Q: The target is a family 1 glycosyl transferase from Methanomicrobia, with this sequence: MIRVLMCGPQADSGGVANHTKSLIKEFSSLEVSLIFYNFSKGNSSNLNWGYAKKTYRRTIGLLFEAILRKDKYDLIHVQTSGGLSSFLSSITGSFASKIVNKKLVITFHHSNTEEFVDKYKHIFKFVLRFSDRMILVSEKQKKYISNVFPEYSSKLVVIPNGYDADFYYPRDIDDCRIKLDLPHDKKIIYNISNLIEVKGHKYLIKAMKSIVQERNDVLCVIVGKGYLVDQLESQIEVEGLQDYVKLVGWKPDDEVPIFMNACDFFVHASLKEGNPTVMFECLGCGKPYVGTRVGGVPEIITHKDYGLLVEPGNPQDLAEKIMDALNKNWNKTKIISYSAQFTWENISRQTLDVYNKIS

The starting minibinder has this sequence: MDKSGLSAQESVLLFVLVNAAAGRPLSAAELDAILSRMMAVEDSGDEDDERIFKQELIDEAPPEYRPYLRRALF

Predicted structure:
């Protein structure tokens, strides 16, 4: 049984926090004993000192925790991302690892990786030098970091994000449409994302204009909230798409899998992504993913059986790929079988394999 | 940092400066809250959170500085 001191943020939301929660959950049923140190924790009723206390926790507090508990764990694992305040814990973890003479694993989550590495090259190199492994979520990340630091390429391991198979699994499409009051006589194209520029909703709406000129049996359902909501509603009205594109607002977590199962396929028009968890959730429900060729997406959507890749910022290409997806007979069984490797259970086993190799 | 804009830290600095320039400097409590939000954004590992945070700063800024912040932060 491997004993791990895991350090990271823990909040109700956020990609790093959700990743960390999923690992902790799965490790409870694996050969991993885990102590979690939450460096985002505020422990004072006086909110005026929240920033200072969080800064203390990821610096001096983390160092003291690692030293005081040195007989309780075998290795240190720090969950971090881009941004100096997040990455500061990795610097502290590097010092702690050497002081207590224990192995160090860093997971560096995808958040402006190229810009962060370029801007803080020497700090990033320091952390790489003192870590035993750095887990990344995409091969694109690994290639970039390996190019900048070829001497540390052997420390880099790619483990993609997982999905929660207890929530995202195939359900009856007609039952889901009944629950959501969605039409049964339409092809339904599903999107869920924040309503912000980088998600490219304007290109999706433009693509739908082209599609409805050729057919009228389609409905694009967009779930999410964000500051572009009024702008996107105006674009839908100007394009005459009120009967074909619906912004349905934010939906609670337990409804999101029902929307996914109610659709014929998922679509993403993003200009940038890291390793989007919705992509794996889509495949877990047995649905094809039509998405832009950005970030880690091409590393997962590797075959026409699983979905189609679209050039980002290109509404004509998006319209063509949506039409192809509408006309294609998808093999749900192939998609579900492919998705099995991306469950949090299997992703957590890959993380355990990293621990075993350095122990 | 995103090539199309300022980092979360740089965005907070500019937000502080425009509030001071407008004659409405942030209180200590307001500054702590903004820095805590910035830290949560960086901890999330999510580029969406950074973009949303920038828009929140614009919406909270003095109206006369909002066009400037939109050009600067993005």
């Amino acid at each position: 049984m491997i004993r791990v001191l895991m350090c990271g943020p823990q909040a109700d939301s956020g990609g790093v926090a959700n990743h960390t929660k999923s690992l902790i959950k799965e490790f409870s049923s694996l050969e991993v004993s885990l102590i979690f140190y939450n460096f985002s924790k505020g422990n004072s009723s006086n909110l005026n000192w929240g920033y200072a206390k969080k800064t203390y926790r990821r610096t001096i507090g983390l160092l003291f925790e690692a030293i005081l508990r040195k007989d309780k764990y075998d290795l240190i694992h720090v969950q971090t991302s881009g941004g100096l305040s997040s990455f500061l814990s990795s610097i502290t973890g590097s010092f702690a690892s050497k002081i207590v003479n224990k192995k160090l694993v860093i997971t560096f989550h995808h958040s402006n990786t190229e810009e962060f590495v370029d801007k803080y090259k020497h700090i990033f190199k320091f952390v790489l030098r003192f870590s035993d492994r750095m887990i990344l979520v995409s091969e694109k990340q690994k290639k970039y970091i390996s190019n900048v630091f070829p001497e540390y390429s052997s420390k880099l391991v790619v483990i993609p994000n997982g999905y929660d198979a207890d929530f995202y699994y195939p359900r009856d499409i007609d039952d889901c449409r009944i629950k959501l009051d969605l039409p049964h006589d339409k092809k339904i194209i599903y999107n869920i994302s924040n309503l912000i520029e980088v998600k490219g909703h304007k290109y999706l709406i433009k693509a739908m204009k082209s599609i409805v000129q050729e057919r009228n049996d389609v409905l694009c359902v967009i779930v999410g909230k964000g500051y572009l909501v009024d702008q996107l509603e105006s674009q839908i009205e100007v394009e005459g798409l009120q009967d074909y594109v619906k912004l349905v607002g934010w939906k609670p977590d337990d409804e999101v899998p029902i929307f996914m199962n109610a659709c014929d396929f998922f679509v993403h028009a993003s200009l940038k992504e890291g390793n989007p968890t919705v992509m794996f959730e889509c495949l877990g429900c047995g649905k094809p993913y039509v998405g832009t060729r950005v970030g880690g997406v091409p590393e997962i959507i590797t075959h026409k059986d699983y979905g189609l890749l679209v050039e980002p910022g290109n509404p004509q290409d998006l319209a063509e790929k949506i039409m192809d997806a509408l006309n294609k007979n998808w093999n749900k069984t192939k998609i579900i079988s492919y998705s099995a490797q991306f469950t949090w259970e299997n992703i957590s086993r890959q993380t355990l394999d990293v621990y075993n190799k350095i122990s | 940092m995103d090539k199309s804009g300022l980092s979360a830290q740089e965005s907070v600095l500019l937000f502080v400066l425009v509030n001071a320039a407008a004659g409405r400097p942030l209180s200590a409590a307001e500054l702590d809250a903004i820095l805590s939000r910035m830290m949560a954004v960086e901890d999330s590992g999510d580029e969406d959170d950074e973009r949303i945070f920038k828009q929140e700063l614009i919406d909270e800024a003095p109206p006369e500085y909002r066009p400037y912040l939109r050009r600067a932060l993005f």

A: Every structure here, and every gain, loss or lack of change in binding, is a computational estimate rather than a measurement.

Q: Binder Asp48, in helix 3, hydrogen-bonds to target Asn194, rests against Ile196 and forms a salt bridge with Lys199. Does p.Asp48Leu leave binding unchanged?

A: No, predicted binding goes down, so the starting design remains the template, the best so far on which each mutant is built. The mutant cannot be placed reliably on the target, but leucine can supply neither the hydrogen bond nor the charge, which probably explains the loss.

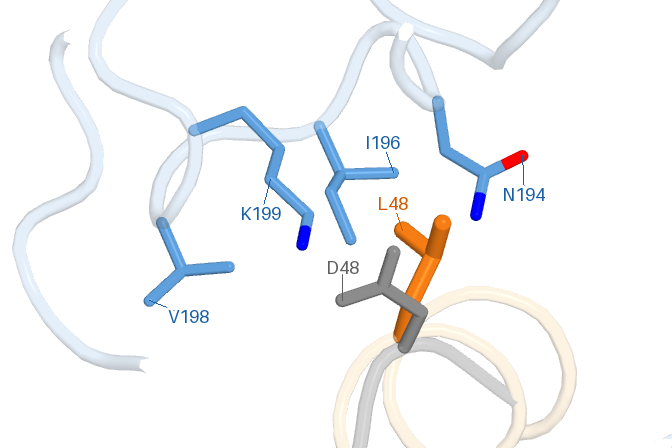
Binder p.Asp48Leu is overlaid on the template's pose, with the old side chain gray, the new one orange, and target Asn194, Ile196, Val198 and Lys199 blue. Throughout, dashed lines are the polar contacts of just the one model drawn; the text counts only contacts that most of the models share.

Q: In the binder's opening loop, Asp2 lies near the like-charged target Glu115, while Ser4 has no stable contact. Ser36, in helix 2, hydrogen-bonds to the backbone of target Tyr51. Judge p.Asp2Asn + p.Ser4Thr + p.Ser36Leu: does binding drop?

A: No, it is predicted to climb, and this becomes the template. Leu36 lies against target Gly50, Tyr51 and Lys54, Thr4 grazes Glu115, and Asn2 has no lasting partner. Added nonpolar packing and relief of charge repulsion may both help, though their shares cannot be separated.

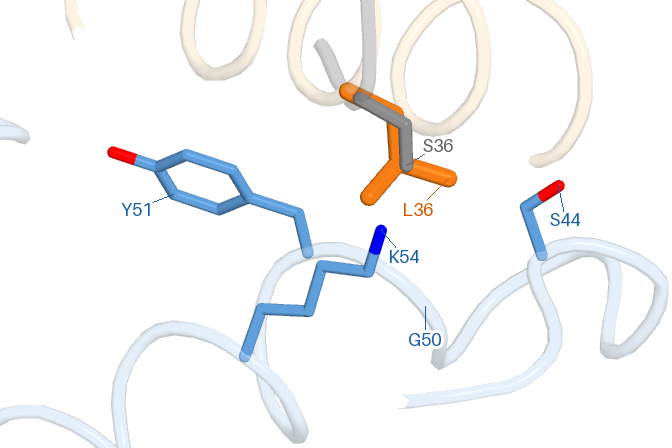
Binder p.Ser36Leu is shown with target Ser44, Gly50, Tyr51 and Lys54.

Q: Binder Ala40, in helix 2, makes no consistent contact with the target. Is p.Ala40Asp likely to be harmful to binding?

A: No, it is predicted to be beneficial, and it joins the template. Asp40 forms a salt bridge with target Lys54, and binder Glu47 gains a hydrogen bond to target His110. The gain plausibly comes from giving a nearby lysine an oppositely charged partner.

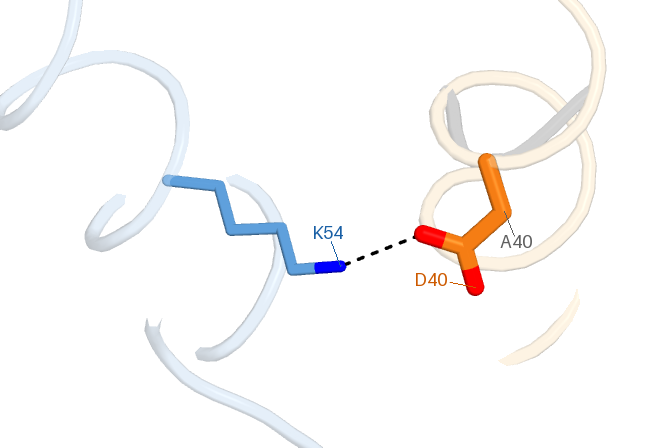
Binder p.Ala40Asp is shown with target Lys54.

Q: Binder Glu42, in helix 2, hydrogen-bonds through its backbone to target Ser81, touches Gly83, and bonds to both the side chain and backbone of Ser85. Would you expect p.Glu42Asp to destabilise the complex?

A: Yes, the modelled complex is destabilised, so Glu42 stays. Aspartate keeps the same local contacts, which therefore do not explain the result. Elsewhere, binder Gln9 loses target Leu84 and binder Glu47 loses target His110, so the shorter side chain may shift how the binder sits.

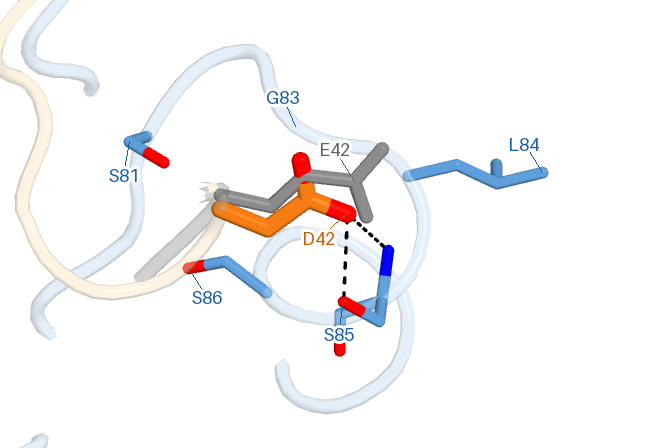
Binder p.Glu42Asp is shown with target Ser81, Gly83, Leu84, Ser85 and Ser86.

Q: Binder Asp40 pairs with target Lys54. Does the p.Asp40Pro mutant still hold onto the target as well as the template?

A: No, it is predicted to hold on far less well, and Asp40 is kept. No dependable bound arrangement emerges. Proline removes the charge and lacks the backbone hydrogen that a helix relies on, so it may also distort helix 2.

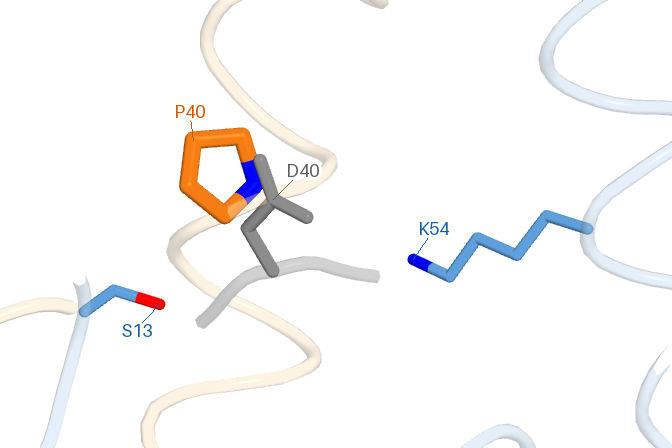
Binder p.Asp40Pro is shown with target Ser13 and Lys54.

Q: In binder helix 3, Glu47 touches target Ser111, hydrogen-bonds to His110 and Asn112, and pairs with Lys272. Binder Arg51 leans on target Ile196 and Val198. Does p.Glu47Ile + p.Arg51Glu leave binding unchanged?

A: No, computed binding goes up, and both mutations enter the template. Ile47 sits against target Val198 and Lys272. Glu51 contacts target Ile196 and hydrogen-bonds to Tyr227 and the backbone of Glu197 and Val198, while binder Asp48 loses its packing against target Asn194. A carboxylate suits backbone amides and isoleucine suits valine, so either mutation could carry the gain.

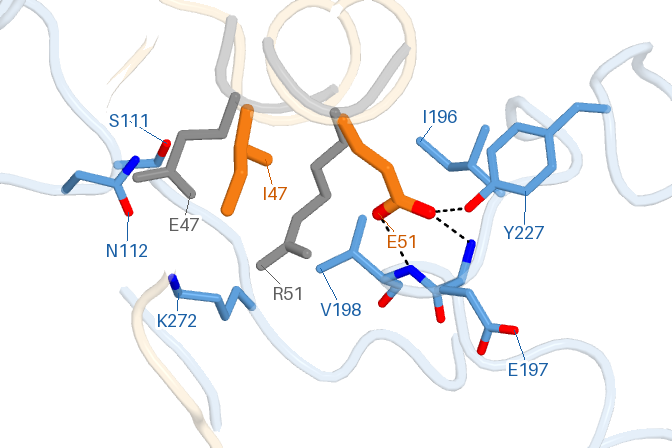
Binder p.Glu47Ile + p.Arg51Glu is shown with target Ser111, Asn112, Ile196, Glu197, Val198, Tyr227 and Lys272.

Q: Binder Ala29, in helix 2, only brushes target Asn48. Judge p.Ala29Glu: does binding drop?

A: No, it holds steady in the prediction, and the template keeps alanine. Glutamate makes the same glancing contact, which suggests that this position lies at the rim of the interface.

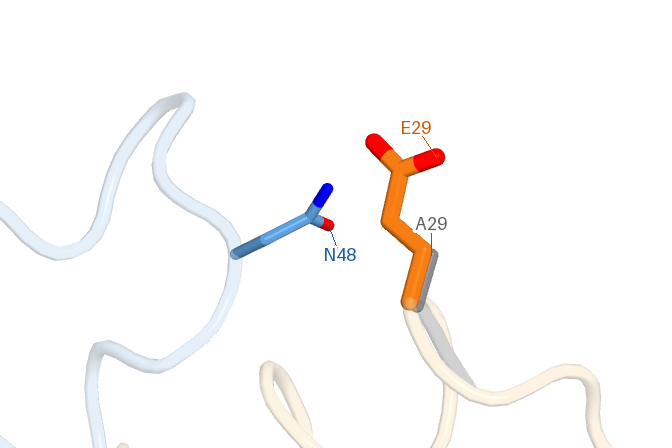
Binder p.Ala29Glu is shown with target Asn48.

Q: Binder Glu10, in helix 1, forms a salt bridge with target Lys119, and binder Leu36 covers target Gly50, Tyr51 and Lys54. Is p.Glu10Tyr + p.Leu36Phe likely to be harmful?

A: No, it is predicted to be neutral, and the template stands. Tyr10 finds no regular partner. Phe36 keeps target Gly50 and Lys54 and reaches Gly42, Asn43 and Ser44, but both it and binder Met38 lose target Tyr51. Gains and losses may cancel, or each may matter little.

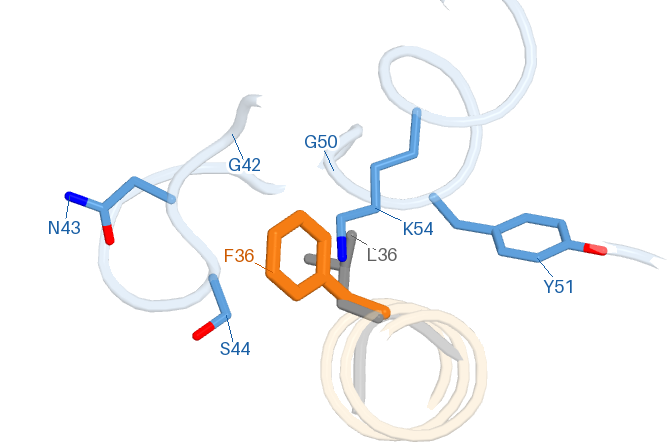
Binder p.Leu36Phe is shown with target Gly42, Asn43, Ser44, Gly50, Tyr51 and Lys54.

Q: In the current template, Thr4 hydrogen-bonds to target Glu115. Binder Met39, in helix 2, nestles among target Tyr51, Lys54, Arg58 and Ser85, and binder Glu51 bonds to target Glu197, Val198 and Tyr227. Would you expect p.Thr4Ser + p.Met39Leu + p.Glu51Arg to destabilise the complex?

A: Yes, the predicted destabilisation is large, and none is retained. Ser4 bonds to target Asn112, Glu115 and Lys272, and Leu39 keeps methionine's neighbours. Binder Gln9 and Asp48 even gain contacts with target Ser85 and Asn194, respectively. Arg51, however, gives up glutamate's hydrogen bonds and brings positive charge near target Lys272. That is a plausible cause, although the other mutations cannot be cleared.

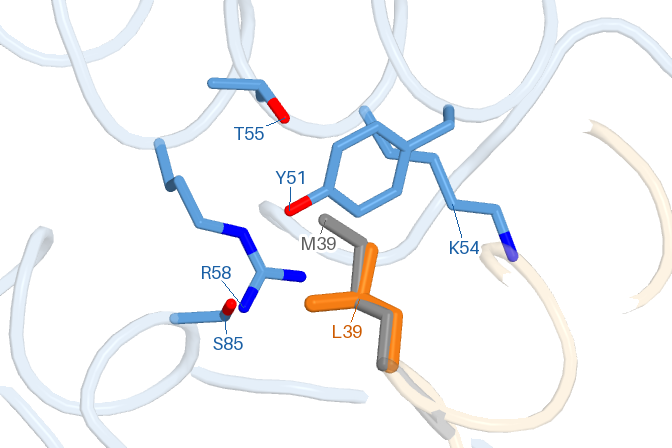
Binder p.Met39Leu is shown with target Tyr51, Lys54, Thr55, Arg58 and Ser85.

Q: Binder Thr4 both touches and hydrogen-bonds to target Glu115. Does the p.Thr4Lys mutant hold on as well as before?

A: Yes, just as well by the computed estimate, and Thr4 stays. Lysine touches Glu115 without forming a salt bridge, and binder Glu50 loses its hydrogen bond to target Asn112. Opposite charges may gain little from proximity when one sits on a terminal loop.

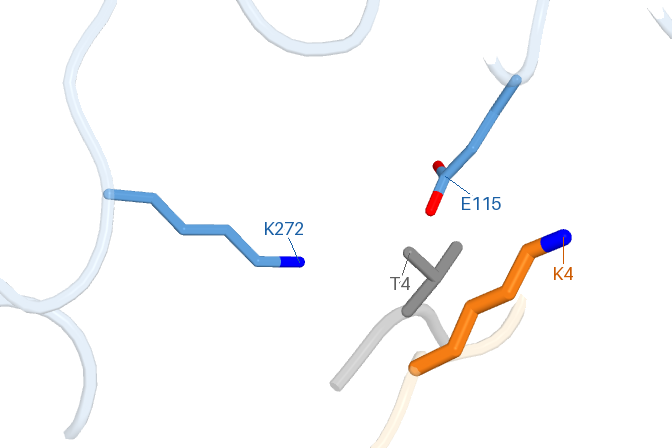
Binder p.Thr4Lys is shown with target Glu115 and Lys272.

Q: Binder Asp43, in helix 2, rests on target Pro9 and forms a salt bridge with Arg58. Does p.Asp43Phe leave binding unchanged?

A: No, predicted binding goes down sharply, so Asp43 remains. The mutant's position on the target is uncertain. A bulky, uncharged ring presumably deprives Arg58 of its partner and may not fit where aspartate does.

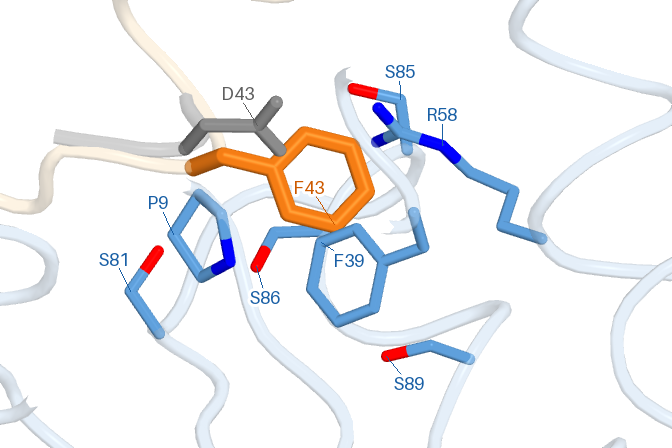
Binder p.Asp43Phe is overlaid on the template's pose, with target residues including Pro9, Phe39, Arg58 and Ser85.

Q: Binder Glu10 pairs with target Lys119. Judge the charge reversal p.Glu10Arg: does binding drop?

A: No, modelled binding holds steady, and the template is unchanged. Arg10 has no persistent contact, while binder Leu6 picks up target Tyr120. Since the mutant carrying Tyr10 is also neutral, this salt bridge seems dispensable.

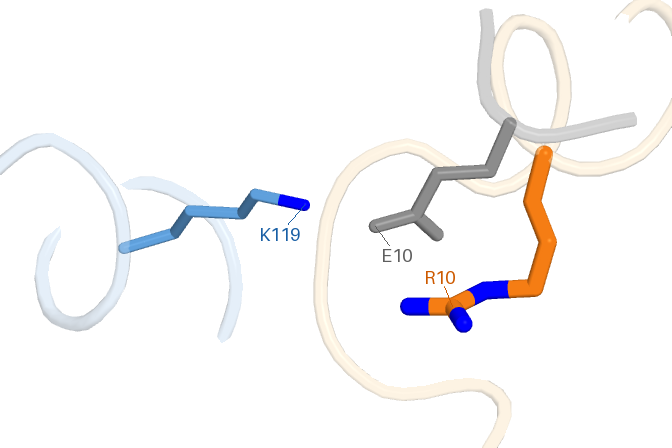
Binder p.Glu10Arg is shown with target Lys119.

Q: Binder Glu42 engages target Ser81, Gly83 and Ser85. Is p.Glu42Tyr likely to be harmful to binding?

A: Yes, it is predicted to be harmful and is not carried forward. Tyr42 keeps the backbone bond to target Ser81 and lies against Gly82 and Gly83, but the hydrogen bonds to Ser85 disappear. Packing by the ring apparently cannot make up for them.

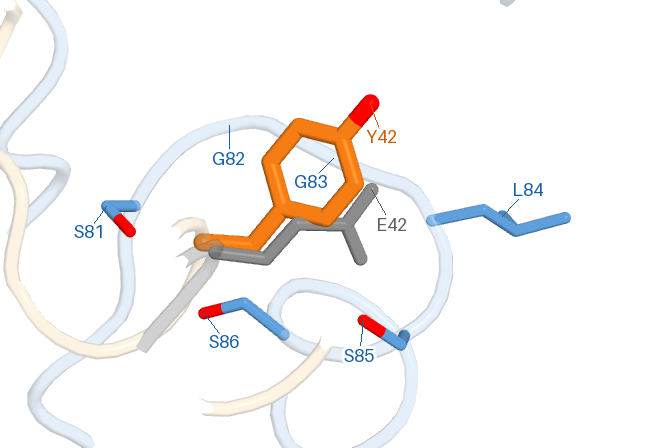
Binder p.Glu42Tyr is shown with the target stretch from Ser81 to Ser86.

Q: Binder Gln9, in helix 1, touches target Leu84, binder Ala29 skims target Asn48, and binder Glu42 bonds to target Ser81 and Ser85. Would you expect p.Gln9Tyr + p.Ala29Asp + p.Glu42His to destabilise the complex?

A: Yes, the complex is expected to be less stable, so the template stands. Neither Tyr9 nor Asp29 keeps a contact. His42 touches target Gly83 and bonds to the Ser85 side chain, but loses the bonds to Ser81 and the Ser85 backbone. This fits the other losses on replacing Glu42, though the effect of histidine is not isolated.

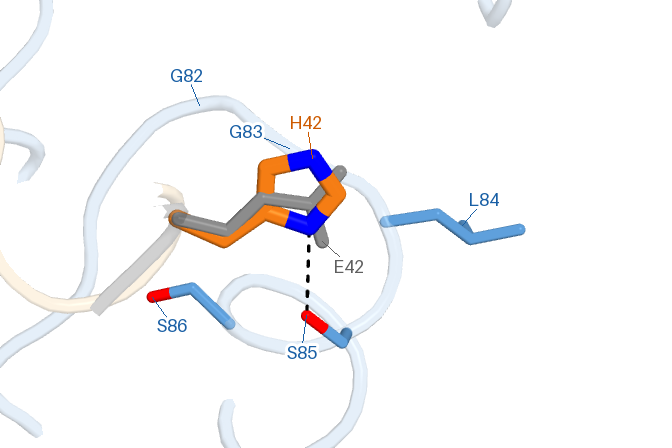
Binder p.Glu42His is shown with the target stretch from Gly82 to Ser86.

Q: Binder Asp48 still bonds to target Asn194, touches Ile196 and pairs with Lys199. Does the p.Asp48Trp mutant hold on as well as before?

A: No, its predicted hold is much weaker, and Asp48 is kept. Tryptophan lies against target Asn194 and Lys199 with neither a hydrogen bond nor a salt bridge. Together with the leucine mutant, this suggests that hydrophobic bulk cannot replace the carboxylate here.

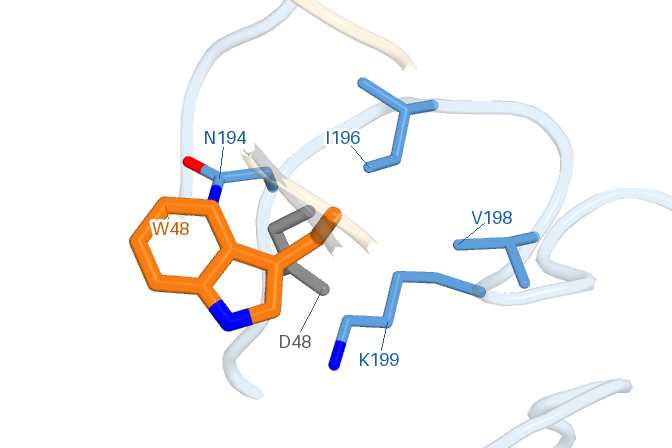
Binder p.Asp48Trp is shown with target Asn194, Ile196, Val198 and Lys199.

Q: Binder Thr4 bonds to target Glu115, and binder Ile47 meets target Val198 and Lys272. Does p.Thr4Ser + p.Ile47Val leave binding unchanged?

A: Yes, computed binding is essentially unchanged, and neither mutation is adopted. Ser4 lets go of target Glu115, and Val47 retains only Lys272. Each side chain is a carbon smaller, and the contacts given up appear to count for little.

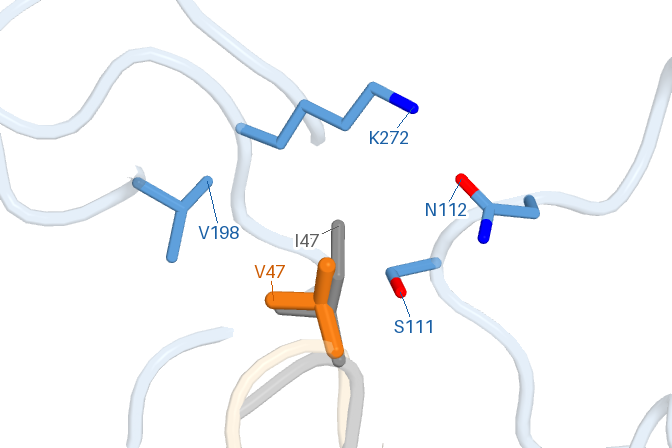
Binder p.Ile47Val is shown with target Ser111, Asn112, Val198 and Lys272.

Q: Binder Asn2 just reaches target Lys272. Binder Asp46, in the loop before helix 3, touches target Gly14 and hydrogen-bonds to the backbone of Gly15. Judge p.Asn2Tyr + p.Asp46Ser: does binding drop?

A: No, it is predicted to hold steady, and the template stays. Tyr2 settles against target Val198, Leu271 and Lys272, whereas Ser46 loses aspartate's contacts. The new packing may offset that loss, or both positions may be minor.

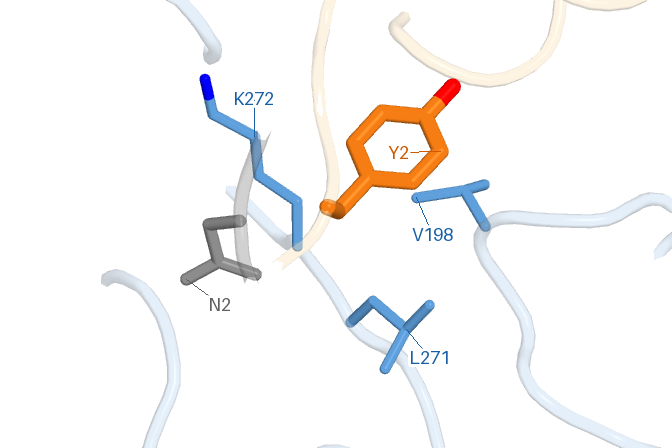
Binder p.Asn2Tyr is shown with target Val198, Leu271 and Lys272.

Q: Which design is best overall?

A: The template carrying p.Asp2Asn + p.Ser4Thr + p.Ser36Leu + p.Ala40Asp + p.Glu47Ile + p.Arg51Glu is predicted to bind far better than the start, with a confidently modelled interface. Its sequence is: MNKTGLSAQESVLLFVLVNAAAGRPLSAAELDAILLRMMDVEDSGDIDDEEIFKQELIDEAPPEYRPYLRRALF

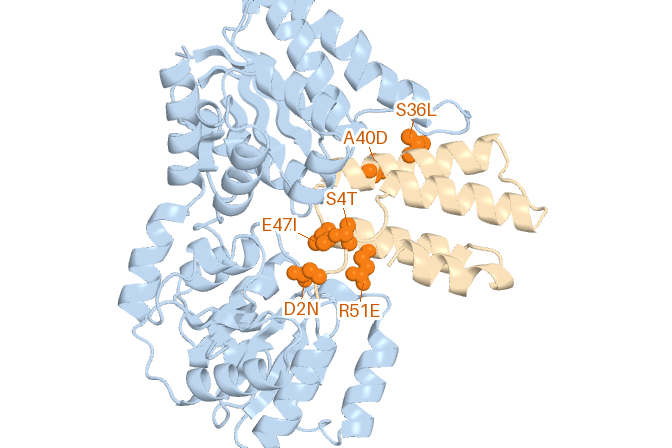
The whole complex is shown with the target pale blue, the binder pale orange, and side chains that differ from the start as orange spheres.

Q: What does this target want from a binder?

A: The predictions favour well-placed acidic side chains on binder helices 2 and 3. Asp40, Asp43 and Asp48 pair with target Lys54, Arg58 and Lys199, respectively. Binder Glu42 bonds to target Ser85, where even aspartate does worse, and binder Glu51 bonds to target Tyr227 and the backbone of Glu197 and Val198.

They also favour nonpolar packing around target Tyr51, supplied by binder Leu35, Leu36, Met38 and Met39, and accept isoleucine or valine at binder position 47. The evidence for positions 36, 39, 47 and 51 comes from combined mutations, and that for 35 and 38 from contacts alone. Binder positions 2, 4, 10, 29 and 46 appear more tolerant.

In the binder, the predictions argue against proline at 40, hydrophobic replacements for Asp43 or Asp48, shorter or aromatic side chains at 42, and probably a positive charge at 51.